The starting design was a nanobody of 124 residues, modelled against the plasmid maintenance system killer protein from Actinomycetes.

Starting design: QVQLVESGGGSVQAGGSLRLSCAASGSTSGIREMAWFRQAPGKGREGVAVIGDGSTYNDAVKGRFTISQDNAKNTLYLQMNSLKPEDTAMYYCAAEAIIEARRGSGILTFEEYWGQGTQVTVSS

Target: MRVLFENEELQRAAEDPSYKPKRWSSDILKAYRRKIQFLRSAADERDLRALRSLNLEQLKGDRFGTSSIRLNKQYRLILKFLTEEDGRVVVVIELVDYH

This is the structural model for those sequences.
Amino acid sequence: MRVLFENEELQRAAEDPSYKPKRWSSDILKAYRRKIQFLRSAADERDLRALRSLNLEQLKGDRFGTSSIRLNKQYRLILKFLTEEDGRVVVVIELVDYH
Amino acid sequence: QVQLVESGGGSVQAGGSLRLSCAASGSTSGIREMAWFRQAPGKGREGVAVIGDGSTYNDAVKGRFTISQDNAKNTLYLQMNSLKPEDTAMYYCAAEAIIEARRGSGILTFEEYWGQGTQVTVSS
Repeated sequence: MRVLFENEELQRAAEDPSYKPKRWSSDILKAYRRKIQFLRSAADERDLRALRSLNLEQLKGDRFGTSSIRLNKQYRLILKFLTEEDGRVVVVIELVDYH
Repeated sequence: QVQLVESGGGSVQAGGSLRLSCAASGSTSGIREMAWFRQAPGKGREGVAVIGDGSTYNDAVKGRFTISQDNAKNTLYLQMNSLKPEDTAMYYCAAEAIIEARRGSGILTFEEYWGQGTQVTVSS
């Protein structure tokens, strides 16, 4: 899928090898970049659902209409999916702490 | 700018039906999703149904409620069947539009629009 980002910090964390967000550990940054590459290689969310370790979920409540995938035991990525003329697109919205 | 106006709310006995409507006006070409949300007194707001590329429902309403839209008229509908007292809430129409200012840069952001709500009251 083509991967877009809600903001510049999320984009730089994925695409600038010299950039580390201040609140992220090196392990989180490594996991984040690996998941971004997987999102780029997937055709659509069906490929994400096939990988059970991602734990793709449709969110409820106030986040209804969004989805998440697992980064590790503590963090998840919030995602939105949309269709454009060139195919399915994923937008990376937020990294959240699931303590 | 998008304006959303809900209608069709009211009071009904349990087991009854209501159909909510939401008229969207203004700059509606950028809307990618429309949704119904609800909020009961003393509770957080929760999603009911979303329509965009397909339809998604809250488990509590699946099989009873149907979201639909008129493709040409910018009107969103919620058909509510087999209503229960638990469905009593203020129902809000919401729309999500893409902000196109930086699409070529790899950044895509969304803007949310909300109606004023329409009250649904289901008595036992």

The nanobody's CDR3 loop lay along a target strand, with Gly106 and Leu108 hydrogen-bonded backbone to backbone with target Phe5, while Phe110 rested on the neighbouring strands. CDR2 reached target Thr83 and Arg88, and the framework met the target loop from Gly61 to Phe64. All structures and changes in binding here came from computation, not measurement. Each step was made on the best design so far, the incumbent, and compared with it.

The first step changed Gly52 to Glu, Leu108 to Met and Glu112 to Arg. Only Leu108 had held steady contacts, its side chain lying against target Leu4 and Val91. The result was a better predicted binder and became the incumbent. Glu52 met target Leu82 and Thr83 and formed a salt bridge with target Arg88. Met108 kept the leucine's contacts and added target Leu82, and Arg112 hydrogen-bonded to the backbone of target Asp62. A positive charge may have suited that acidic loop, although this step could not apportion the gain.

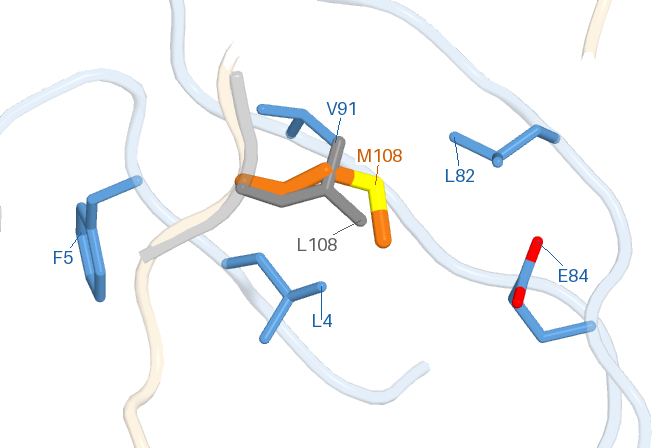
Leu108 to Met, old side chain gray and new one orange, with target Leu4, Phe5, Leu82 and Val91 in blue. Each close-up shows one of several predicted models, with close polar atoms joined by dashes; the discussion ignores those that don't recur across predictions.

Next came Ser55 to Ala, Ile98 to Ala and Arg112 to Thr. The first two had no steady partner, while Arg112 held the backbone of target Asp62. This variant was far inferior by the score and was dropped. Thr112 made no lasting contact, and Ala98 only grazed target Leu82. Threonine was probably too short to reach the loop, though the alanines could have contributed.

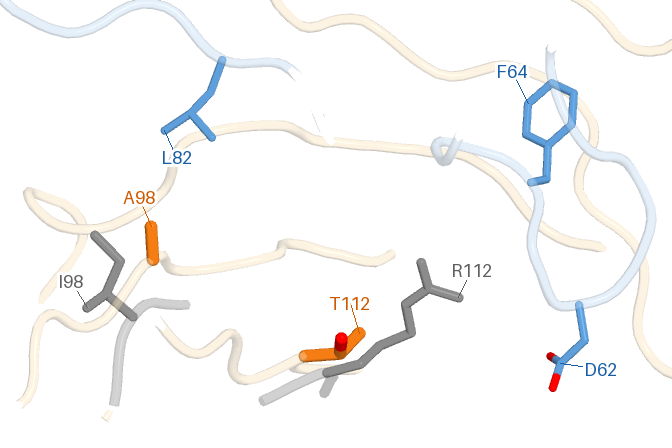
Arg112 to Thr and Ile98 to Ala, with target Asp62, Phe64 and Leu82.

The third step changed Asp53 to Ser and Tyr57 to Pro in CDR2, and Ile107 to Leu in CDR3. Asp53 had hydrogen-bonded to target Thr83, Tyr57 had brushed target Phe64, and Ile107 had nestled against target Phe5, Asn7, Glu8 and Gln11. The set was predicted to destabilize the complex and was not kept. Leu107 retained its partners, but Ser53 and Pro57 had none, and framework Gly47 lost its backbone bond to target Gly61. Proline may have distorted the binder surface facing that loop.

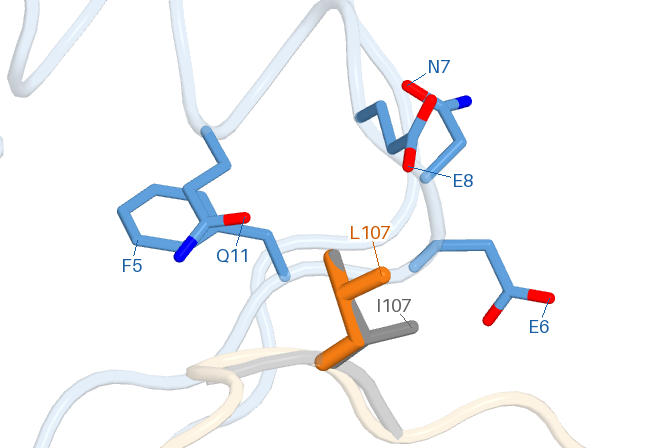
Ile107 to Leu, with target Phe5, Asn7, Glu8 and Gln11.

Three CDR3 neighbours then changed together: Ser105 to Gly, Gly106 to Leu and Ile107 to Val. The backbones of the first two had bonded to target Gln11 and Phe5, respectively, and Ile107 had touched both. A poorer predicted binder resulted, so the incumbent stood. Leu106 preserved the backbone bond, but Val107 no longer reached target Phe5 or Glu8, and Met108 left target Leu82 and Val91. Looser packing along the loop was a plausible cause.

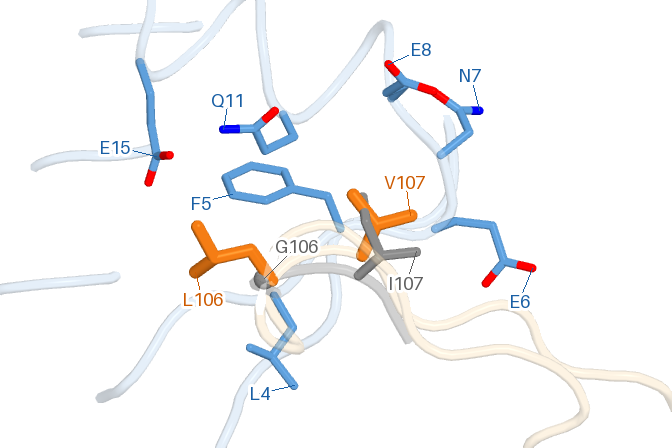
Ile107 to Val and Gly106 to Leu, with target Phe5, Asn7, Glu8 and Gln11.

Step five was a single replacement, Phe110 to Leu, where the ring had covered target Lys80, Leu82 and Val91. It was superior by the score and was carried forward. Leu110 touched only target Lys80, and several other contacts lapsed, although Arg32 in CDR1 now leaned on target Glu84. The contacts did not readily explain the gain; perhaps the smaller side chain relieved crowding.

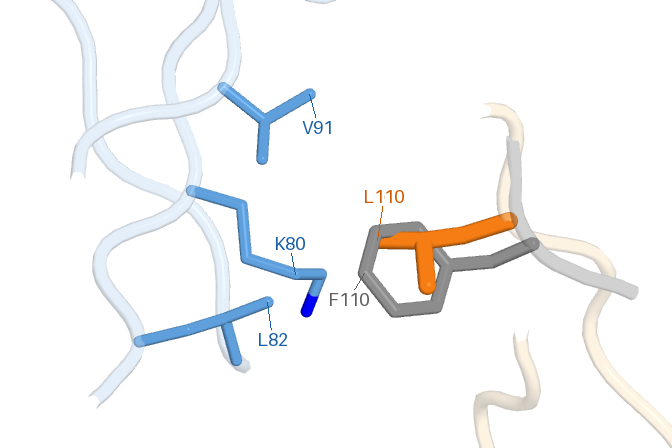
Phe110 to Leu, with target Lys80, Leu82 and Val91.

Ala101 to Tyr followed, at a CDR3 position with no steady contact. This replacement was predicted to stabilize the complex and joined the incumbent. Tyr101 hydrogen-bonded to target Arg2 and lay against target Leu4. A ring tipped with a hydroxyl seemed well suited to a patch that offered both nonpolar surface and a polar partner beyond alanine's reach.

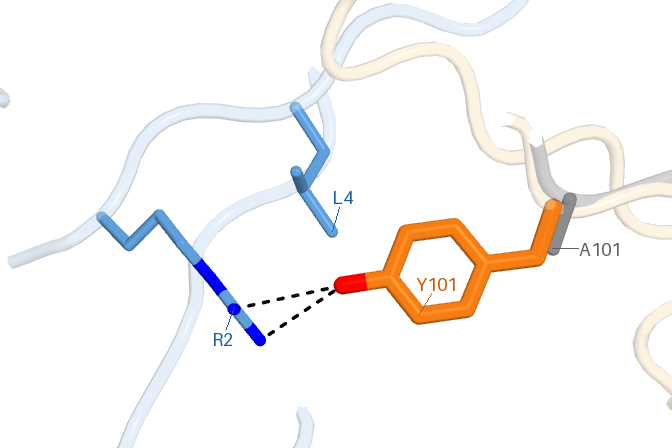
Ala101 to Tyr, with target Arg2 and Leu4.

The seventh step combined Thr56 to Asn, Gly106 to Met and Leu110 to Lys. Thr56 had skimmed target Phe64, Gly106 had paired with target Phe5, and Leu110 by then rested on target Leu82. The combination was a much poorer predicted binder and was discarded. Even so, Asn56 bonded to target Gln58, Met106 packed against target Phe5 and Glu15, and Lys110 formed a salt bridge with target Glu6. Putting a charge on a largely nonpolar patch beside target Lys80 may have cost more than these contacts returned.

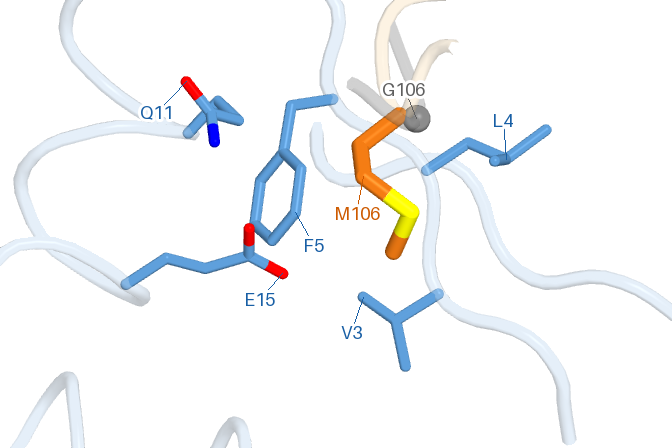
Gly106 to Met, with target Phe5, Gln11 and Glu15.

Tyr57 to Phe, Arg103 to Pro and Thr109 to Ser were tried next. Tyr57 had lightly touched target Phe64, Arg103 had sat near the like-charged target Arg2, and Thr109 had bonded to the backbone of target Glu6. By the score this design was inferior, and it was set aside. Phe57 and Ser109 behaved like their predecessors. Pro103 removed the charge conflict, but Tyr101 came off target Leu4, and Glu52 off target Leu82 and Thr83. The rigid proline possibly reshaped CDR3.

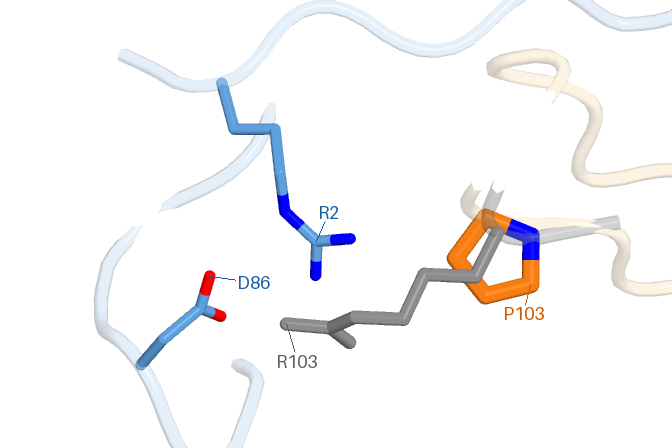
Arg103 to Pro, with target Arg2 and Asp86.

Step nine changed Glu52 to Asn, Ser105 to Met and Gly106 to Leu. Glu52 had engaged target Leu82, Thr83 and Arg88, Ser105 had grazed target Gln11 and Glu15, and Gly106 had bonded to target Phe5. Predicted binding was essentially unchanged, and the incumbent stayed. Asn52 and Met105 made only glancing contacts, while Leu106 kept the backbone bond and packed against target Leu4 and Phe5. Either gains offset losses or these side chains mattered little.

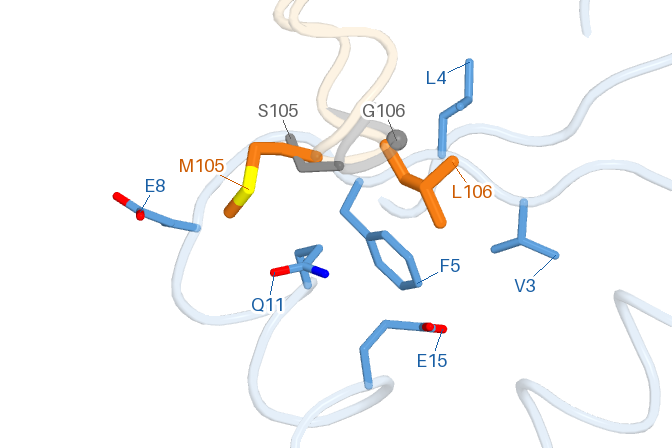
Gly106 to Leu and Ser105 to Met, with target Leu4, Phe5, Glu8 and Gln11.

The tenth step restored three starting residues: Met108 to Leu, Leu110 to Phe and Arg112 to Glu. Met108 had touched target Leu4, Phe5 and Glu84, Leu110 target Leu82, and Arg112 the backbone of target Asp62 and Phe64. The reversal was predicted to destabilize the complex greatly and was rejected. Leu108 and Phe110 both reached target Val91, but Glu112 found no partner, and Arg32 lost its packing against target Leu82 and Glu84. This fitted the earlier preference for Leu110 and again suggested, without isolating it, a role for Arg112.

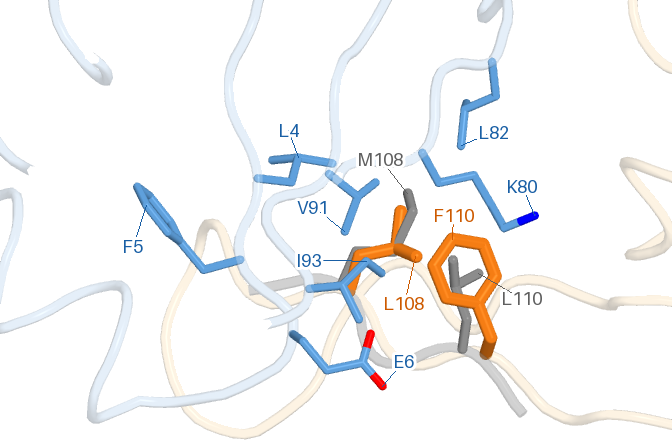
Met108 to Leu and Leu110 to Phe, with target Leu4, Lys80, Leu82 and Val91.

Glu52 to Gly was then made alone, removing the side chain that met target Leu82, Thr83 and Arg88. The variant was about level with the incumbent by the score and did not displace it. Gly52 had no steady contact, but Asp53 regained a hydrogen bond to target Thr83. The salt bridge apparently added little, as can happen when charges are nearly as well satisfied by water.

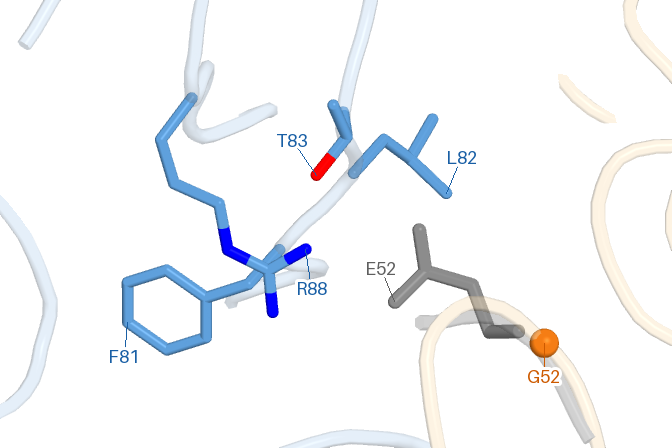
Glu52 to Gly, with target Leu82, Thr83 and Arg88.

The twelfth step changed Arg32 to Trp. The arginine had lain across target Leu82 and formed a salt bridge with target Glu84. Tryptophan gave a far poorer predicted binder and was not adopted. It still touched target Leu82, but the salt bridge was gone, as was the bond from Gly47 to target Gly61. Lost charge and added bulk probably both hurt.

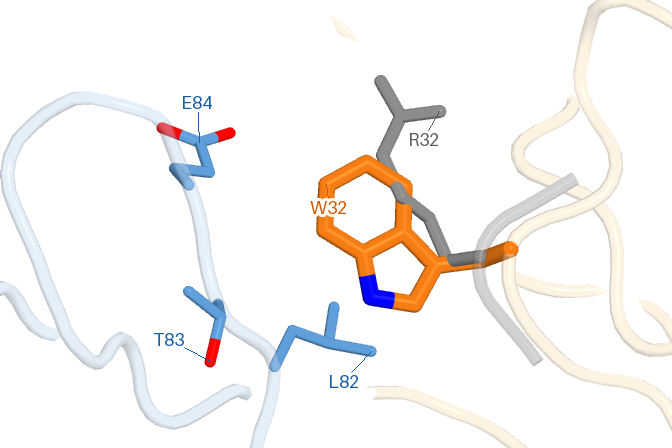
Arg32 to Trp, with target Leu82, Thr83 and Glu84.

Arg32 to Glu reversed the charge of the same residue, the partner of target Leu82 and Glu84. The design was greatly inferior by the score, and arginine remained. Glu32 kept contact with target Leu82 but placed a negative charge beside target Glu84, presumably turning attraction into repulsion.

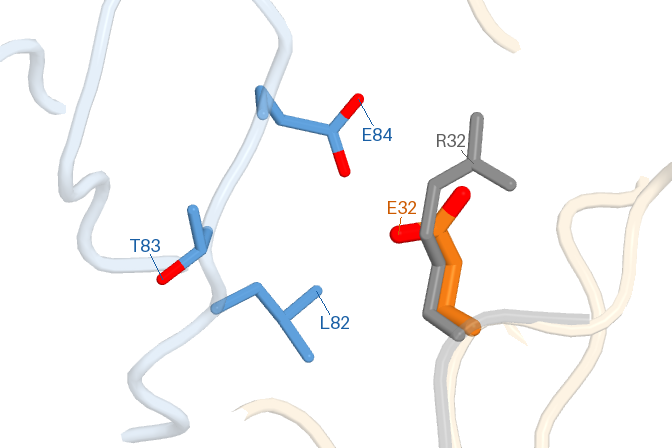
Arg32 to Glu, with target Leu82, Thr83 and Glu84.

Step fourteen brought Glu33 to Thr in CDR1, with Glu96 to Trp and Gly104 to Asp in CDR3. Both glutamates had formed salt bridges with target Lys80, and Gly104 had no steady partner. Together the replacements were predicted to stabilize the complex, and all were kept. Thr33 packed against target Lys80 and hydrogen-bonded to it, and Trp96 spread over target Phe64, Gly65 and Lys80. Asp104 made no lasting contact, while Arg112 gained a salt bridge with target Asp62. Lysine has a long nonpolar stem, and covering it and the adjacent loop may have been worth more than pairing its charge.

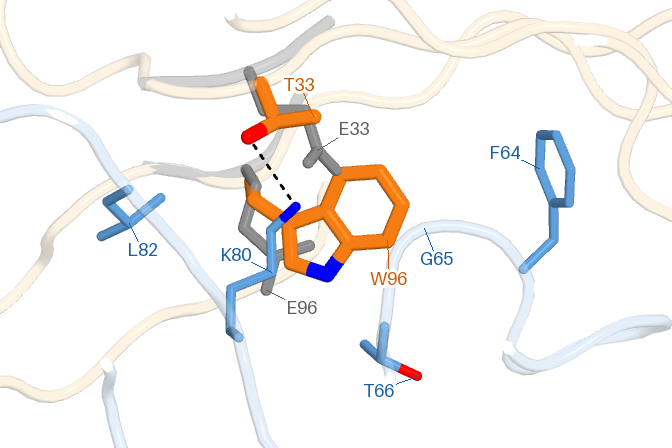
Glu96 to Trp and Glu33 to Thr, with target Phe64, Gly65 and Lys80.

Arg32 to Thr, Gly106 to Leu and Leu110 to Phe came next. Arg32 had held target Leu82 and Glu84, Gly106 target Phe5, and Leu110 target Glu6, Lys80 and Leu82. This was a poorer predicted binder and went no further. Leu106 added packing and Phe110 reached target Val91 and Ile93, but the backbone bond from position 110 to target Glu6 disappeared, and Thr32 made only faint contacts. Earlier single replacements pointed to positions 32 and 110 as the likely causes.

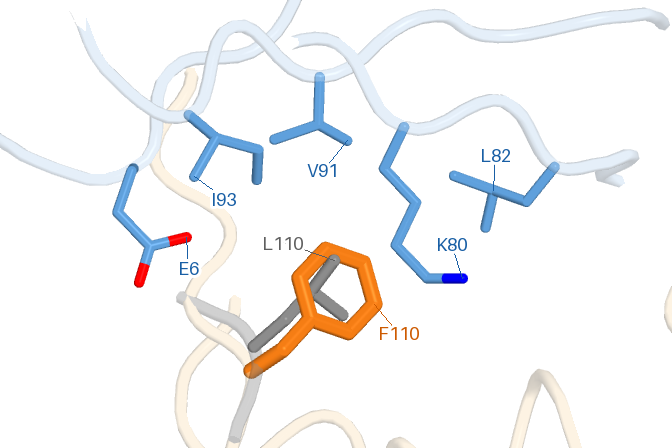
Leu110 to Phe, with target Glu6, Lys80, Val91 and Ile93.

Thr33 to Ser removed a methyl group from a residue that had both packed against and bonded to target Lys80. No appreciable change in stability was predicted, so threonine stayed. Ser33 kept the hydrogen bond without the packing, and Trp96 slipped off target Phe64. The methyl group seemed dispensable.

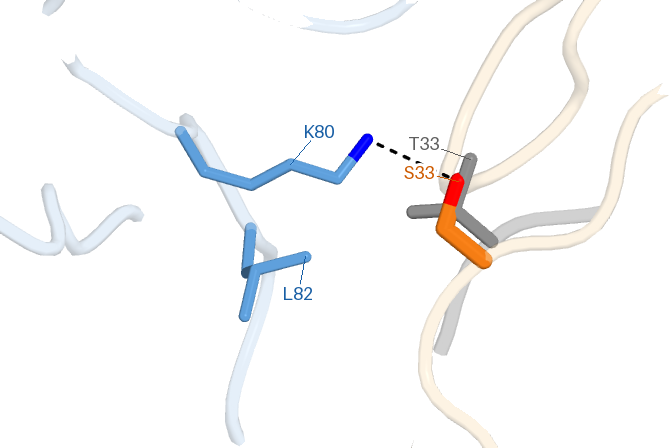
Thr33 to Ser, with target Lys80 and Leu82.

Glu52 to Gly was repeated on this newer incumbent, where the glutamate's only contact was its salt bridge with target Arg88. The two designs were comparable by the score, and Glu52 was retained. Gly52 made no steady contact, which again suggested that this charge pair contributed little.

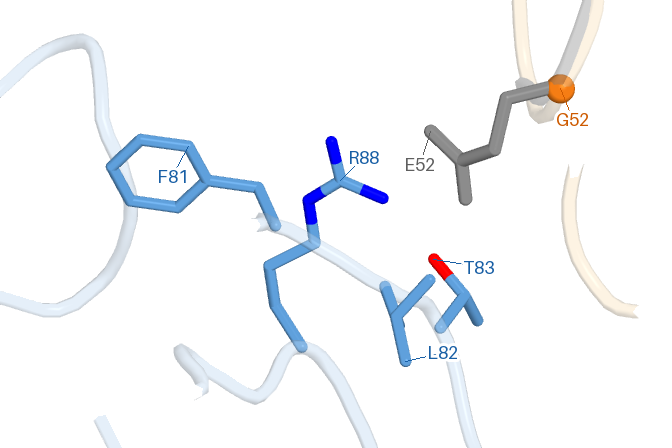
Glu52 to Gly, with target Phe81, Leu82, Thr83 and Arg88.

Step eighteen changed Arg32 to Ile, at the position touching target Leu82 and Glu84. The replacement was predicted to destabilize the complex and was dropped. Ile32 packed against target Lys80 and Leu82, while Tyr101 and Arg103 took up target Glu84. Those contacts apparently could not make up for the salt bridge from position 32.

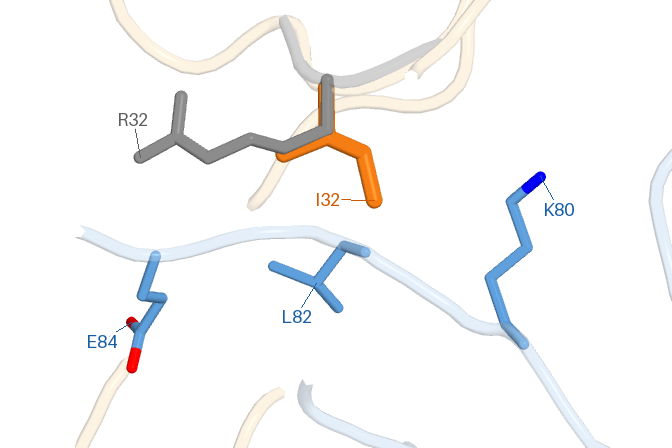
Arg32 to Ile, with target Lys80, Leu82 and Glu84.

The best design was therefore the one from step fourteen, a far better predicted binder than the start, with a confidently modelled interface. It carried Glu33 to Thr, Gly52 to Glu, Glu96 to Trp, Ala101 to Tyr, Gly104 to Asp, Leu108 to Met, Phe110 to Leu and Glu112 to Arg.

Final design: QVQLVESGGGSVQAGGSLRLSCAASGSTSGIRTMAWFRQAPGKGREGVAVIEDGSTYNDAVKGRFTISQDNAKNTLYLQMNSLKPEDTAMYYCAAWAIIEYRRDSGIMTLERYWGQGTQVTVSS

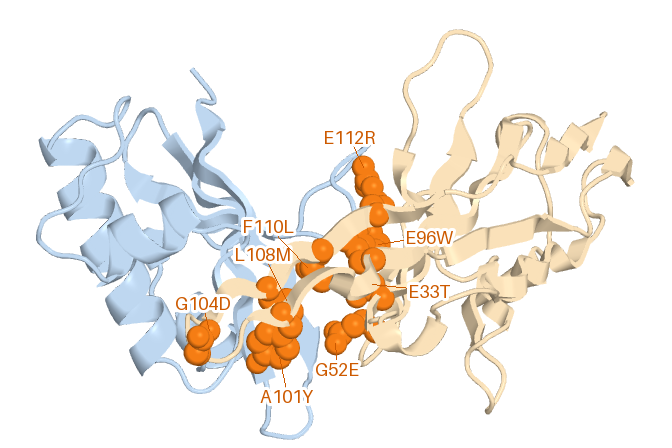
The whole final complex, target pale blue and binder pale orange, with side chains that differ from the start as orange spheres.

The predictions favored a binder that paired its backbone at positions 106 and 108 with target Phe5, set Ile107 against target Asn7, Glu8 and Gln11, and kept its framework on the loop around target Phe64. Single replacements supported three side chains most clearly: a long, positive Arg32 for target Glu84, an aromatic Tyr101 for target Arg2 and Leu4, and a compact, nonpolar Leu110 for target Lys80 and Leu82. Grouped replacements also supported Arg112 near target Asp62, and Trp96 with a small hydroxyl-bearing residue at 33 around target Lys80. Position 52 was tolerant despite its salt bridge. The predictions disfavored every tested substitute for Arg32, as well as phenylalanine at 110. Less certainly, because they came in groups, lysine at 110, threonine or glutamate at 112, valine at 107 and proline at 57 or 103 also looked best avoided.